Engineer: The target is an SgcJ/EcaC family oxidoreductase from Acinetobacter.

Target sequence: MAKATVPEQIPYLFQTAWNEHDIAGFASLFCKDASFVNRFGHYVKGIKEIVALHRPIHETIYRDSTLQNEIIELSPITDEVVIIHFWSRLTAGLAHPAGVHQVDTLILAVLCKQNGSWLIRALENVTLTNPRTGEAILRDN

Starting nanobody sequence: QVQLQESGGGLVQAGGSLRLSCAASGNTYFLNLMGWYRQAPGKEREFVAAIYSNGDTYYADSVKGRFTISRDNAKNTVYLQMNSLKPEDTAVYYCASLEFNYWGQGTQVTVSS

Co-folded model of the target and the binder:
Amino acid sequence: MAKATVPEQIPYLFQTAWNEHDIAGFASLFCKDASFVNRFGHYVKGIKEIVALHRPIHETIYRDSTLQNEIIELSPITDEVVIIHFWSRLTAGLAHPAGVHQVDTLILAVLCKQNGSWLIRALENVTLTNPRTGEAILRDN
Amino acid sequence: QVQLQESGGGLVQAGGSLRLSCAASGNTYFLNLMGWYRQAPGKEREFVAAIYSNGDTYYADSVKGRFTISRDNAKNTVYLQMNSLKPEDTAVYYCASLEFNYWGQGTQVTVSS
């Protein structure tokens, strides 16, 4: 499994594991006790719970989905702790009941270095939303 | 936390009807996109129908015109009205909160020829 030797690799390894629907590869990106908040505000902690949150959607509504990620900013805190912000575009495919559509989110991740590799210690995902309607929107419009 | 409990399955002759119910309890935040999947022995689980909290509905091509999904948000209950049943509709039917990975235990539907 690919490991991040620099923190900037994390958004693209995340994207690759998602797009290959490789749950083991996806789980390997996280610290043992990582916290994860999905775009709906559902909080889980630990790799078991992160896998439980993701495996079924990769078998059903998102089994043909893709992510396209774009780094906004990398903010070093210490030599072993980095904050990264990145855009994430989810494209749902025909497996989703609503058909093909896109969702844009902004991800904050706290990254920690362990044994020469960078891992996700905490991740929080926010849907881009029209403040007047509450509806999801795309960032480039 | 959400629990989903299906009911209404059973044995029915081809051409008949059944109405499945899915009663949800717990935090209603997790009950936005609700749906039904089914699984026949030896086959992969397949999508049947889904409904958003705003009432928008979606159906698999194999059930369009025969099945109707509906919901009662006050009772936190989702329904699947199944008409003109065929032997190929035989399966275990699962209710799900599709965005949050909550699944019921399933209810058996058997359609005899």
């Amino acid at each position: 499994m690919a490991k991040a030797t620099v923190p900037e690799q994390i958004p693209y390894l995340f994207q690759t594991a998602w797009n290959e629907h490789d749950i083991a590869g996806f789980a390997s990106l996280f610290c043992k006790d990582a916290s994860f908040v999905n775009r709906f505000g559902h909080y889980v902690k630990g790799i078991k719970e992160i896998v439980a949150l993701h495996r079924p959607i990769h078998e059903t509504i998102y089994r043909d989905s893709t992510l396209q990620n774009e780094i906004i900013e990398l903010s070093p805190i210490t030599d072993e702790v980095v904050i990264i912000h990145f855009w994430s575009r989810l494209t749902a495919g025909l497996a989703h009941p609503a058909g093909v559509h896109q969702v844009d989110t902004l991800i904050l991740a706290v990254l920690c270095k362990q044994n020469g590799s960078w891992l996700i210690r905490a991740l929080e995902n926010v849907t881009l939303t029209n403040p007047r309607t509450g509806e999801a929107i795309l960032r480039d419009n | 936390q959400v629990q989903l409990q299906e009911s209404g399955g059973g044995l029915v002759q081809a051409g008949g009807s059944l109405r499945l119910s899915c009663a949800a309890s717990g935090n209603t935040y997790f009950l936005n996109l609700m749906g039904w999947y089914r699984q026949a022995p030896g086959k992969e689980r397949e999508f049947v129908a889904a409904i958003y909290s705003n009432g928008d509905t979606y159906y698999a091509d194999s059930v369009k015109g025969r099945f109707t999904i509906s919901r009662d948000n006050a009772k936190n209950t989702v329904y699947l009205q199944m008409n003109s049943l065929k032997p190929e509709d035989t399966a275990v039917y699962y209710c799900a909160s599709l965005e949050f990975n909550y699944w019921g235990q399933g209810t058996q539907v058997t359609v005899s020829s």

Analyst: All structures and outcomes here are computed, so calling a design better or worse reflects a prediction about its interface and no measurement of affinity.

Engineer: The first trial is L33T, in the binder's CDR1, numbering sequentially along each chain. How does it fare?

Analyst: It ranks worse than the starting design. The binder's L33 only grazes the target's H96, and with threonine there the complex has no reliable predicted arrangement. So faint a contact doesn't explain the loss, though leucine may help support the binder's own surface. The start remains the running best.

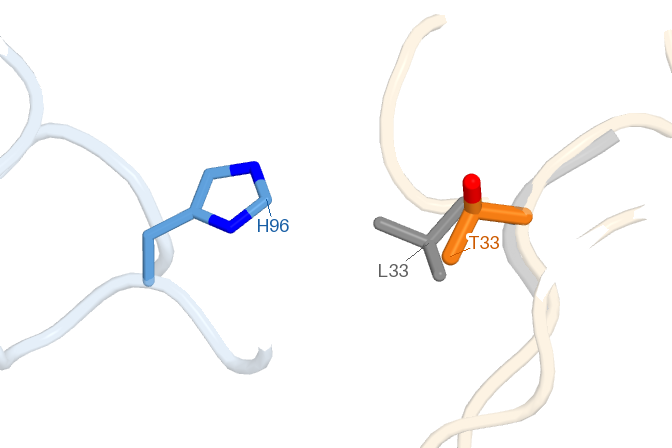
L33T is shown near the target's H96, with the variant laid onto the earlier design's pose, the old side chain in gray, the new one in orange and the target in blue. Here and below, any dashes link polar atoms that lie close in one sampled model; the description keeps to bonds found in a majority of the models.

Engineer: What about L33P at the same position?

Analyst: That also ranks worse. The light touch on the target's H96 again gives way to an uncertain placement of the binder. Proline restricts the backbone and threonine branches close to it, so either might disturb a local shape that leucine allows, but that is an inference. L33 stays.

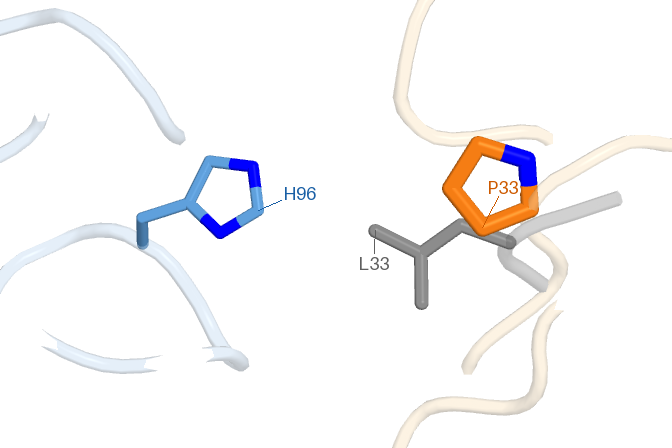
L33P is shown with the target's H96.

Engineer: Next is F100Y, in CDR3. What does the added hydroxyl do?

Analyst: The ranking is essentially unchanged. The binder's F100 rests against F40 in a target loop, one aromatic ring on another. Tyrosine keeps the ring, but the variant's placement is too uncertain to say whether that contact survives. The start is still the running best.

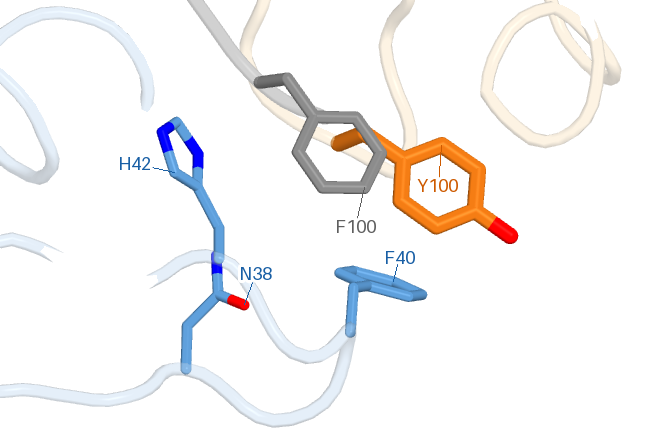
F100Y is shown with the target's N38, F40 and H42.

Engineer: And F100N, which puts a small amide there?

Analyst: This one is predicted to strengthen binding. The binder gives up the ring's contact with the target's F40, and N100 instead forms hydrogen bonds with the target's strand residues N38 and H42, while also lying against H42. The binder's Y102 gains a hydrogen bond and close contact with that histidine too.

An amide can both donate and accept hydrogen bonds, which plausibly suits this polar pair better than a hydrophobic ring does. The F100N design becomes the running best.

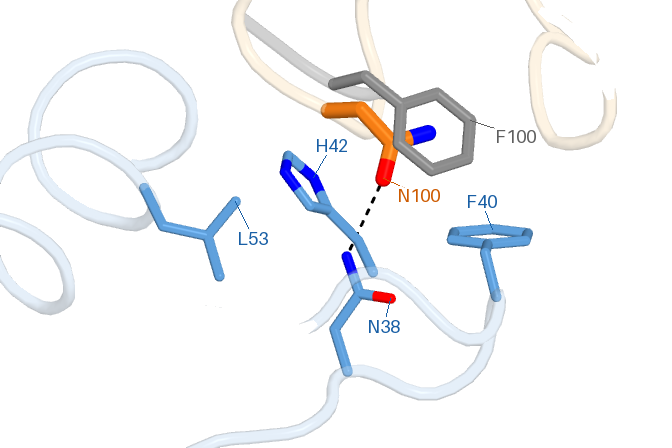
F100N is shown with the target's N38, F40, H42 and L53.

Engineer: On that design, how does Y58S in CDR2 do?

Analyst: It ranks worse. The binder's Y58 lies across P97 and A98 in a target loop, and with serine the prediction no longer settles on a trustworthy complex. Aromatic rings often sit well against proline, and serine is probably too small to cover that surface. The running best keeps Y58.

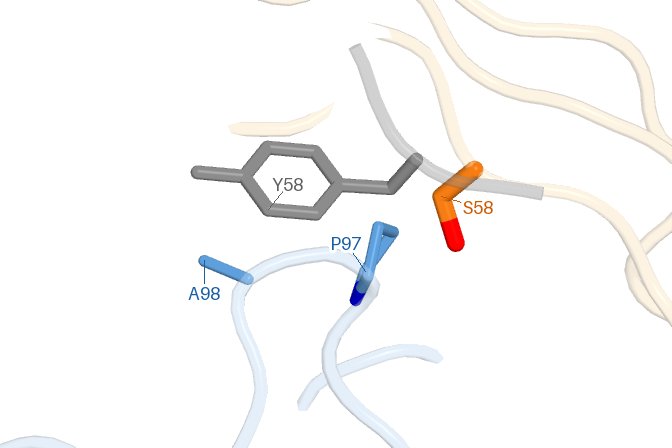
Y58S is shown with the target's P97 and A98.

Engineer: Arginine is much longer. What happens with Y58R?

Analyst: Binding is predicted to weaken here too. Tyrosine's contacts with the target's P97 and A98 give way to an unresolved placement. Length alone seems insufficient, and these nonpolar side chains offer no partner for a positive charge. The substitution is dropped.

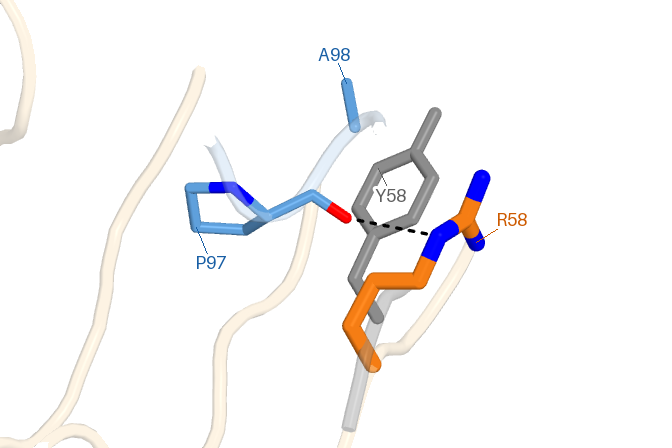
Y58R is shown with the target's P97 and A98.

Engineer: The next trial combines F30Y in CDR1 with A50R in CDR2. What is the outcome?

Analyst: Together they rank far worse. In the running best, the binder's F30 contacts the target's F40 and H42, and its A50 sits against the target's P97. The variant cannot be positioned with confidence. Arginine could crowd the space that alanine fits, or the new hydroxyl could be awkward near F40 and H42. Neither substitution is tested alone, so the loss can't be assigned, and neither is kept.

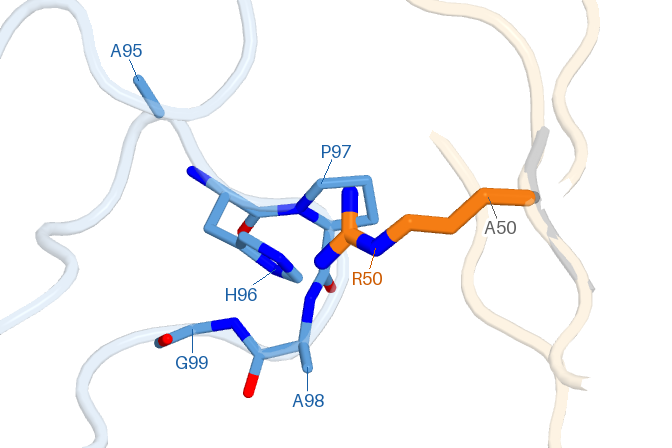
A50R is shown with the target's A95, H96, P97, A98 and G99, with the variant laid onto the earlier design's pose.

Engineer: How about Y29N, in CDR1?

Analyst: It ranks worse than the running best. The binder's Y29 just brushes the target's G41 in that design, and asparagine leaves the binding arrangement in doubt. That marginal contact says little about the cause. The ring may help shape CDR1 or cover nearby target backbone in a way a small amide can't. Y29 is retained.

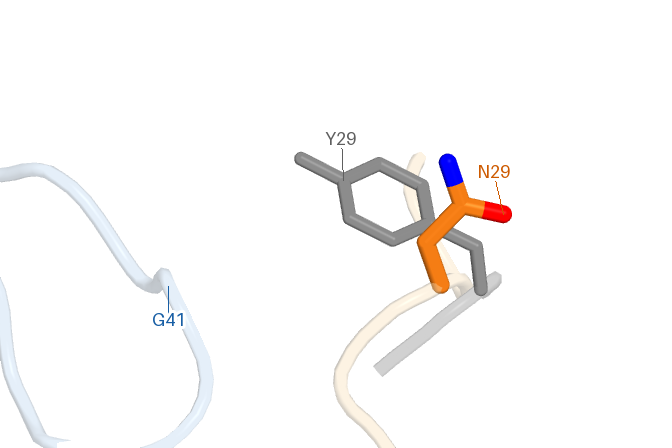
Y29N is shown with the target's G41.

Engineer: What does F30L do, one residue along?

Analyst: It ranks far better. Phenylalanine contacts the target's F40 and H42, whereas leucine keeps only the contact with H42. Meanwhile, the binder's Y29 settles properly against the target's G41.

A likely reading is that leucine, still hydrophobic but less bulky, lets CDR1 seat more snugly along this strand. Touching more target residues doesn't necessarily give a better fit. F30L joins F100N in the running best.

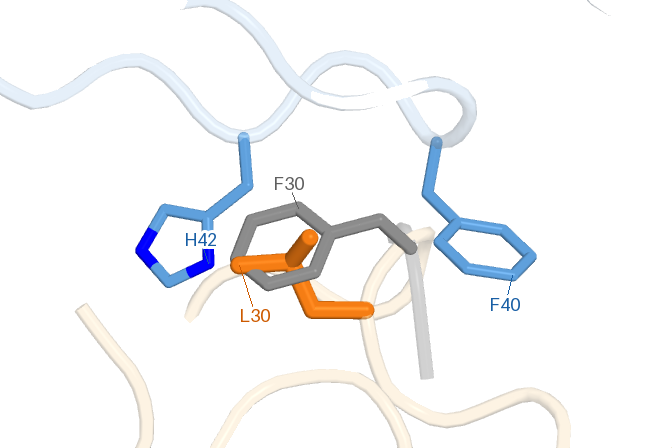
F30L is shown with the target's F40 and H42.

Engineer: Then come Y29F in CDR1 and N101G in CDR3, together. How do they compare?

Analyst: The pair is predicted to strengthen binding by a large margin. The binder's F29 rests on the target's G41 as tyrosine did, so that contact needs no hydroxyl. The binder's N101 had a hydrogen bond to the backbone of the target's A52 and leaned on P56. Glycine loses the bond and only skims the target's helix at P56 and I57, while the binder's framework residue W103 gains contact with the target's T60.

Glycine may give CDR3 room or flexibility to settle, and phenylalanine may avoid burying a polar group. Neither gets the credit alone, since they arrive together. Both are carried into the running best.

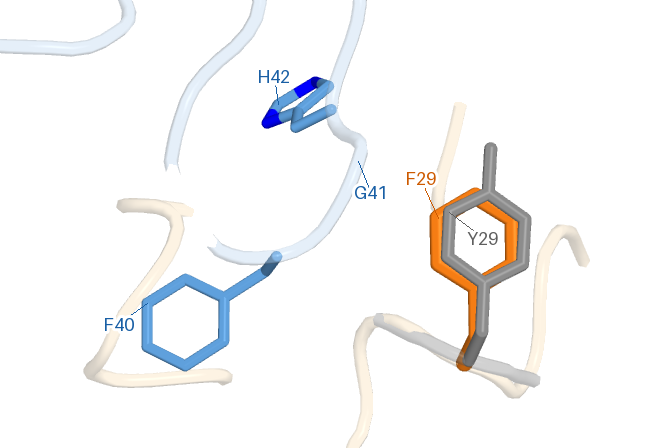
Y29F is shown with the target's F40, G41 and H42.

Engineer: With those in place, what comes of Y58P in CDR2?

Analyst: The design ranks worse. The binder's P58 still meets the target's P97, but the contact that tyrosine makes with A98 disappears. Proline's compact ring has less reach, and it may also strain the binder's backbone. The running best is unchanged.

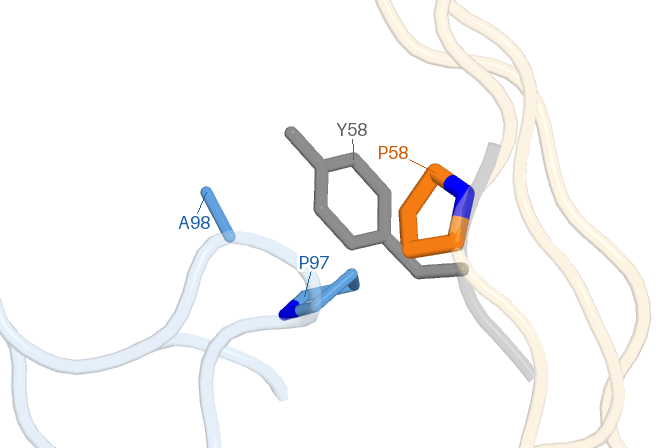
Y58P is shown with the target's P97 and A98.

Engineer: And Y58M, with a flexible hydrophobic chain?

Analyst: Weaker binding is predicted. Methionine likewise holds on to the target's P97 and loses A98. Its chemistry suits a nonpolar patch, but a narrow chain probably covers it less well than a broad ring. Tyrosine stays.

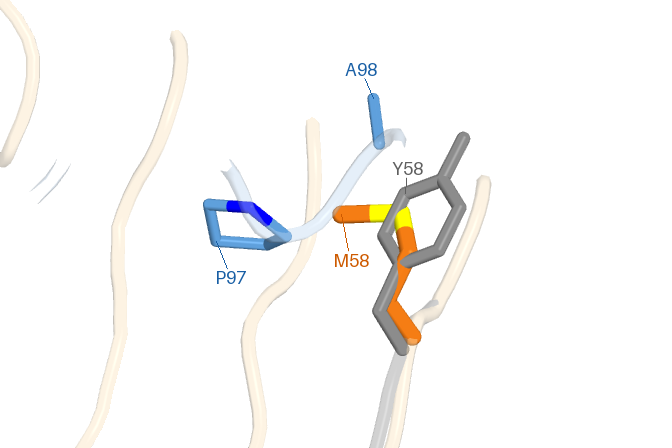
Y58M is shown with the target's P97 and A98.

Engineer: What about the branched side chain of Y58L?

Analyst: It ranks worse as well. Leucine preserves the contacts with both the target's P97 and A98, so reaching those residues isn't enough. Elsewhere, the binder's A50 loses contact with P97, and its N100 no longer lies snugly against the target's H42. That suggests the side chain's shape at position 58 affects how the whole binder sits. Y58L is not kept.

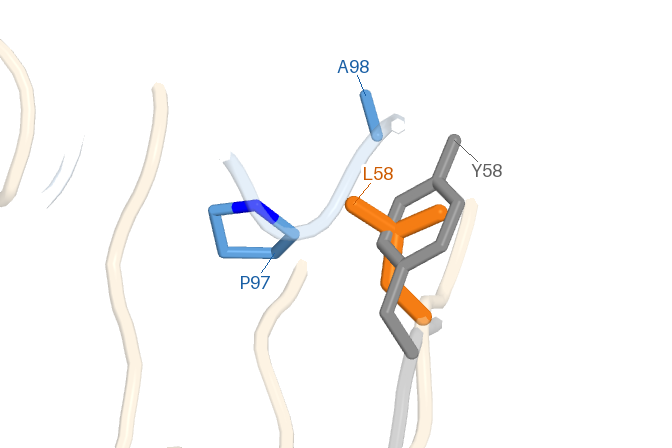
Y58L is shown with the target's P97 and A98.

Engineer: How does the polar, uncharged Y58Q fare?

Analyst: It too is predicted to weaken binding. Glutamine reaches the target's P97 but misses A98, and no hydrogen bond appears in compensation. Every replacement tried here lacks an aromatic ring, which supports the inference that tyrosine's flat face is what suits this loop. The running best holds.

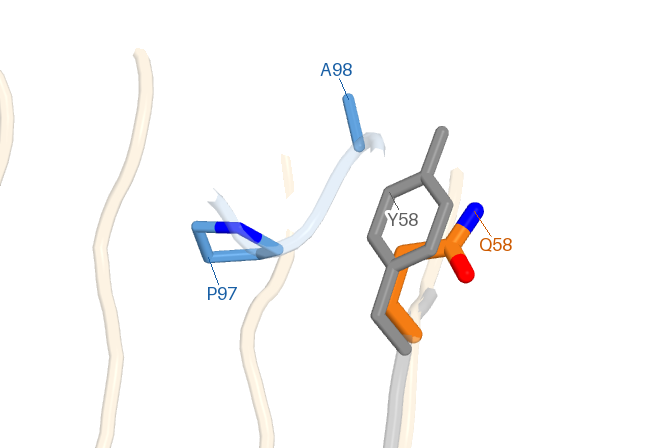
Y58Q is shown with the target's P97 and A98.

Engineer: Back in CDR3, what is the result of N100Y?

Analyst: It ranks far worse. Tyrosine lies against the target's F40 and H42, but asparagine's hydrogen bonds to N38 and H42 are gone, and the binder's F29 comes away from the target's G41. The ring seems to trade well-matched polar contacts for bulk that displaces CDR1. This fits the earlier F100Y result, where tyrosine replaced another ring and had no such bonds to lose. N100 stays.

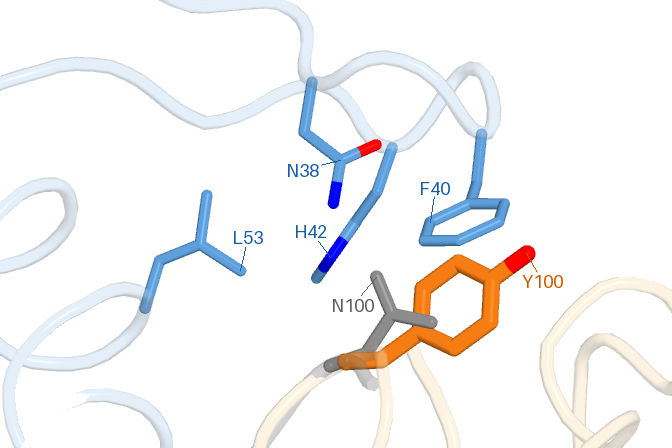
N100Y is shown with the target's N38, F40, H42 and L53.

Engineer: Which design is best overall?

Analyst: The one carrying Y29F, F30L, F100N and N101G. It ranks far better than the start, and its interface is predicted with confidence.

Final sequence: QVQLQESGGGLVQAGGSLRLSCAASGNTFLLNLMGWYRQAPGKEREFVAAIYSNGDTYYADSVKGRFTISRDNAKNTVYLQMNSLKPEDTAVYYCASLENGYWGQGTQVTVSS

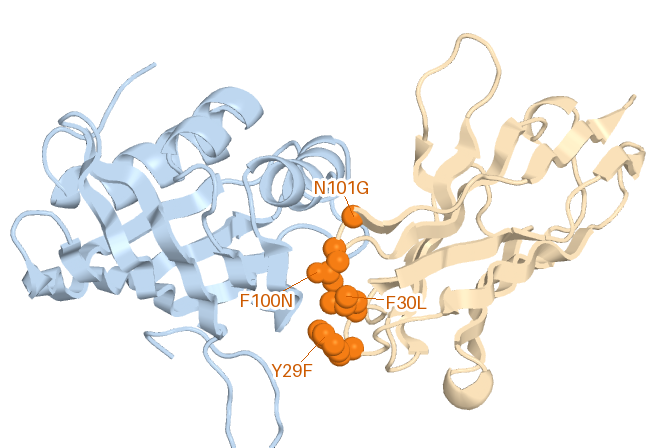
The whole final complex is shown with the target in pale blue, the binder in pale orange and the side chains that differ from the start as orange spheres.

Engineer: So what does this target want from a binder?

Analyst: Around the target's N38 to H42, the predictions favor a small polar side chain with hydrophobic neighbors that don't crowd it. The binder's N100 makes hydrogen bonds with N38 and H42, and its Y102 makes another with H42. The binder's L30 rests on H42, its F29 on G41 and its E99 on F40. Glycine at binder position 101 is favored near the target's helix, though only tested alongside F29.

At the target's P97 and A98, the predictions favor tyrosine at binder position 58, with the binder's A50 and F47 also against the proline. The binder's Y37 and W103 cover the target's T60, and its L98 meets I61. Its R45 forms a salt bridge with the target's E59, and its Q1 a hydrogen bond with the backbone of Y43. Of these supporting positions, only 50 was varied, and never alone, so their preferences remain open.

On the binder, the predictions argue against an aromatic ring at 100, a return to phenylalanine at 30, asparagine at 29, threonine or proline at 33, the pairing of F30Y with A50R, and all the nonaromatic replacements tried at 58.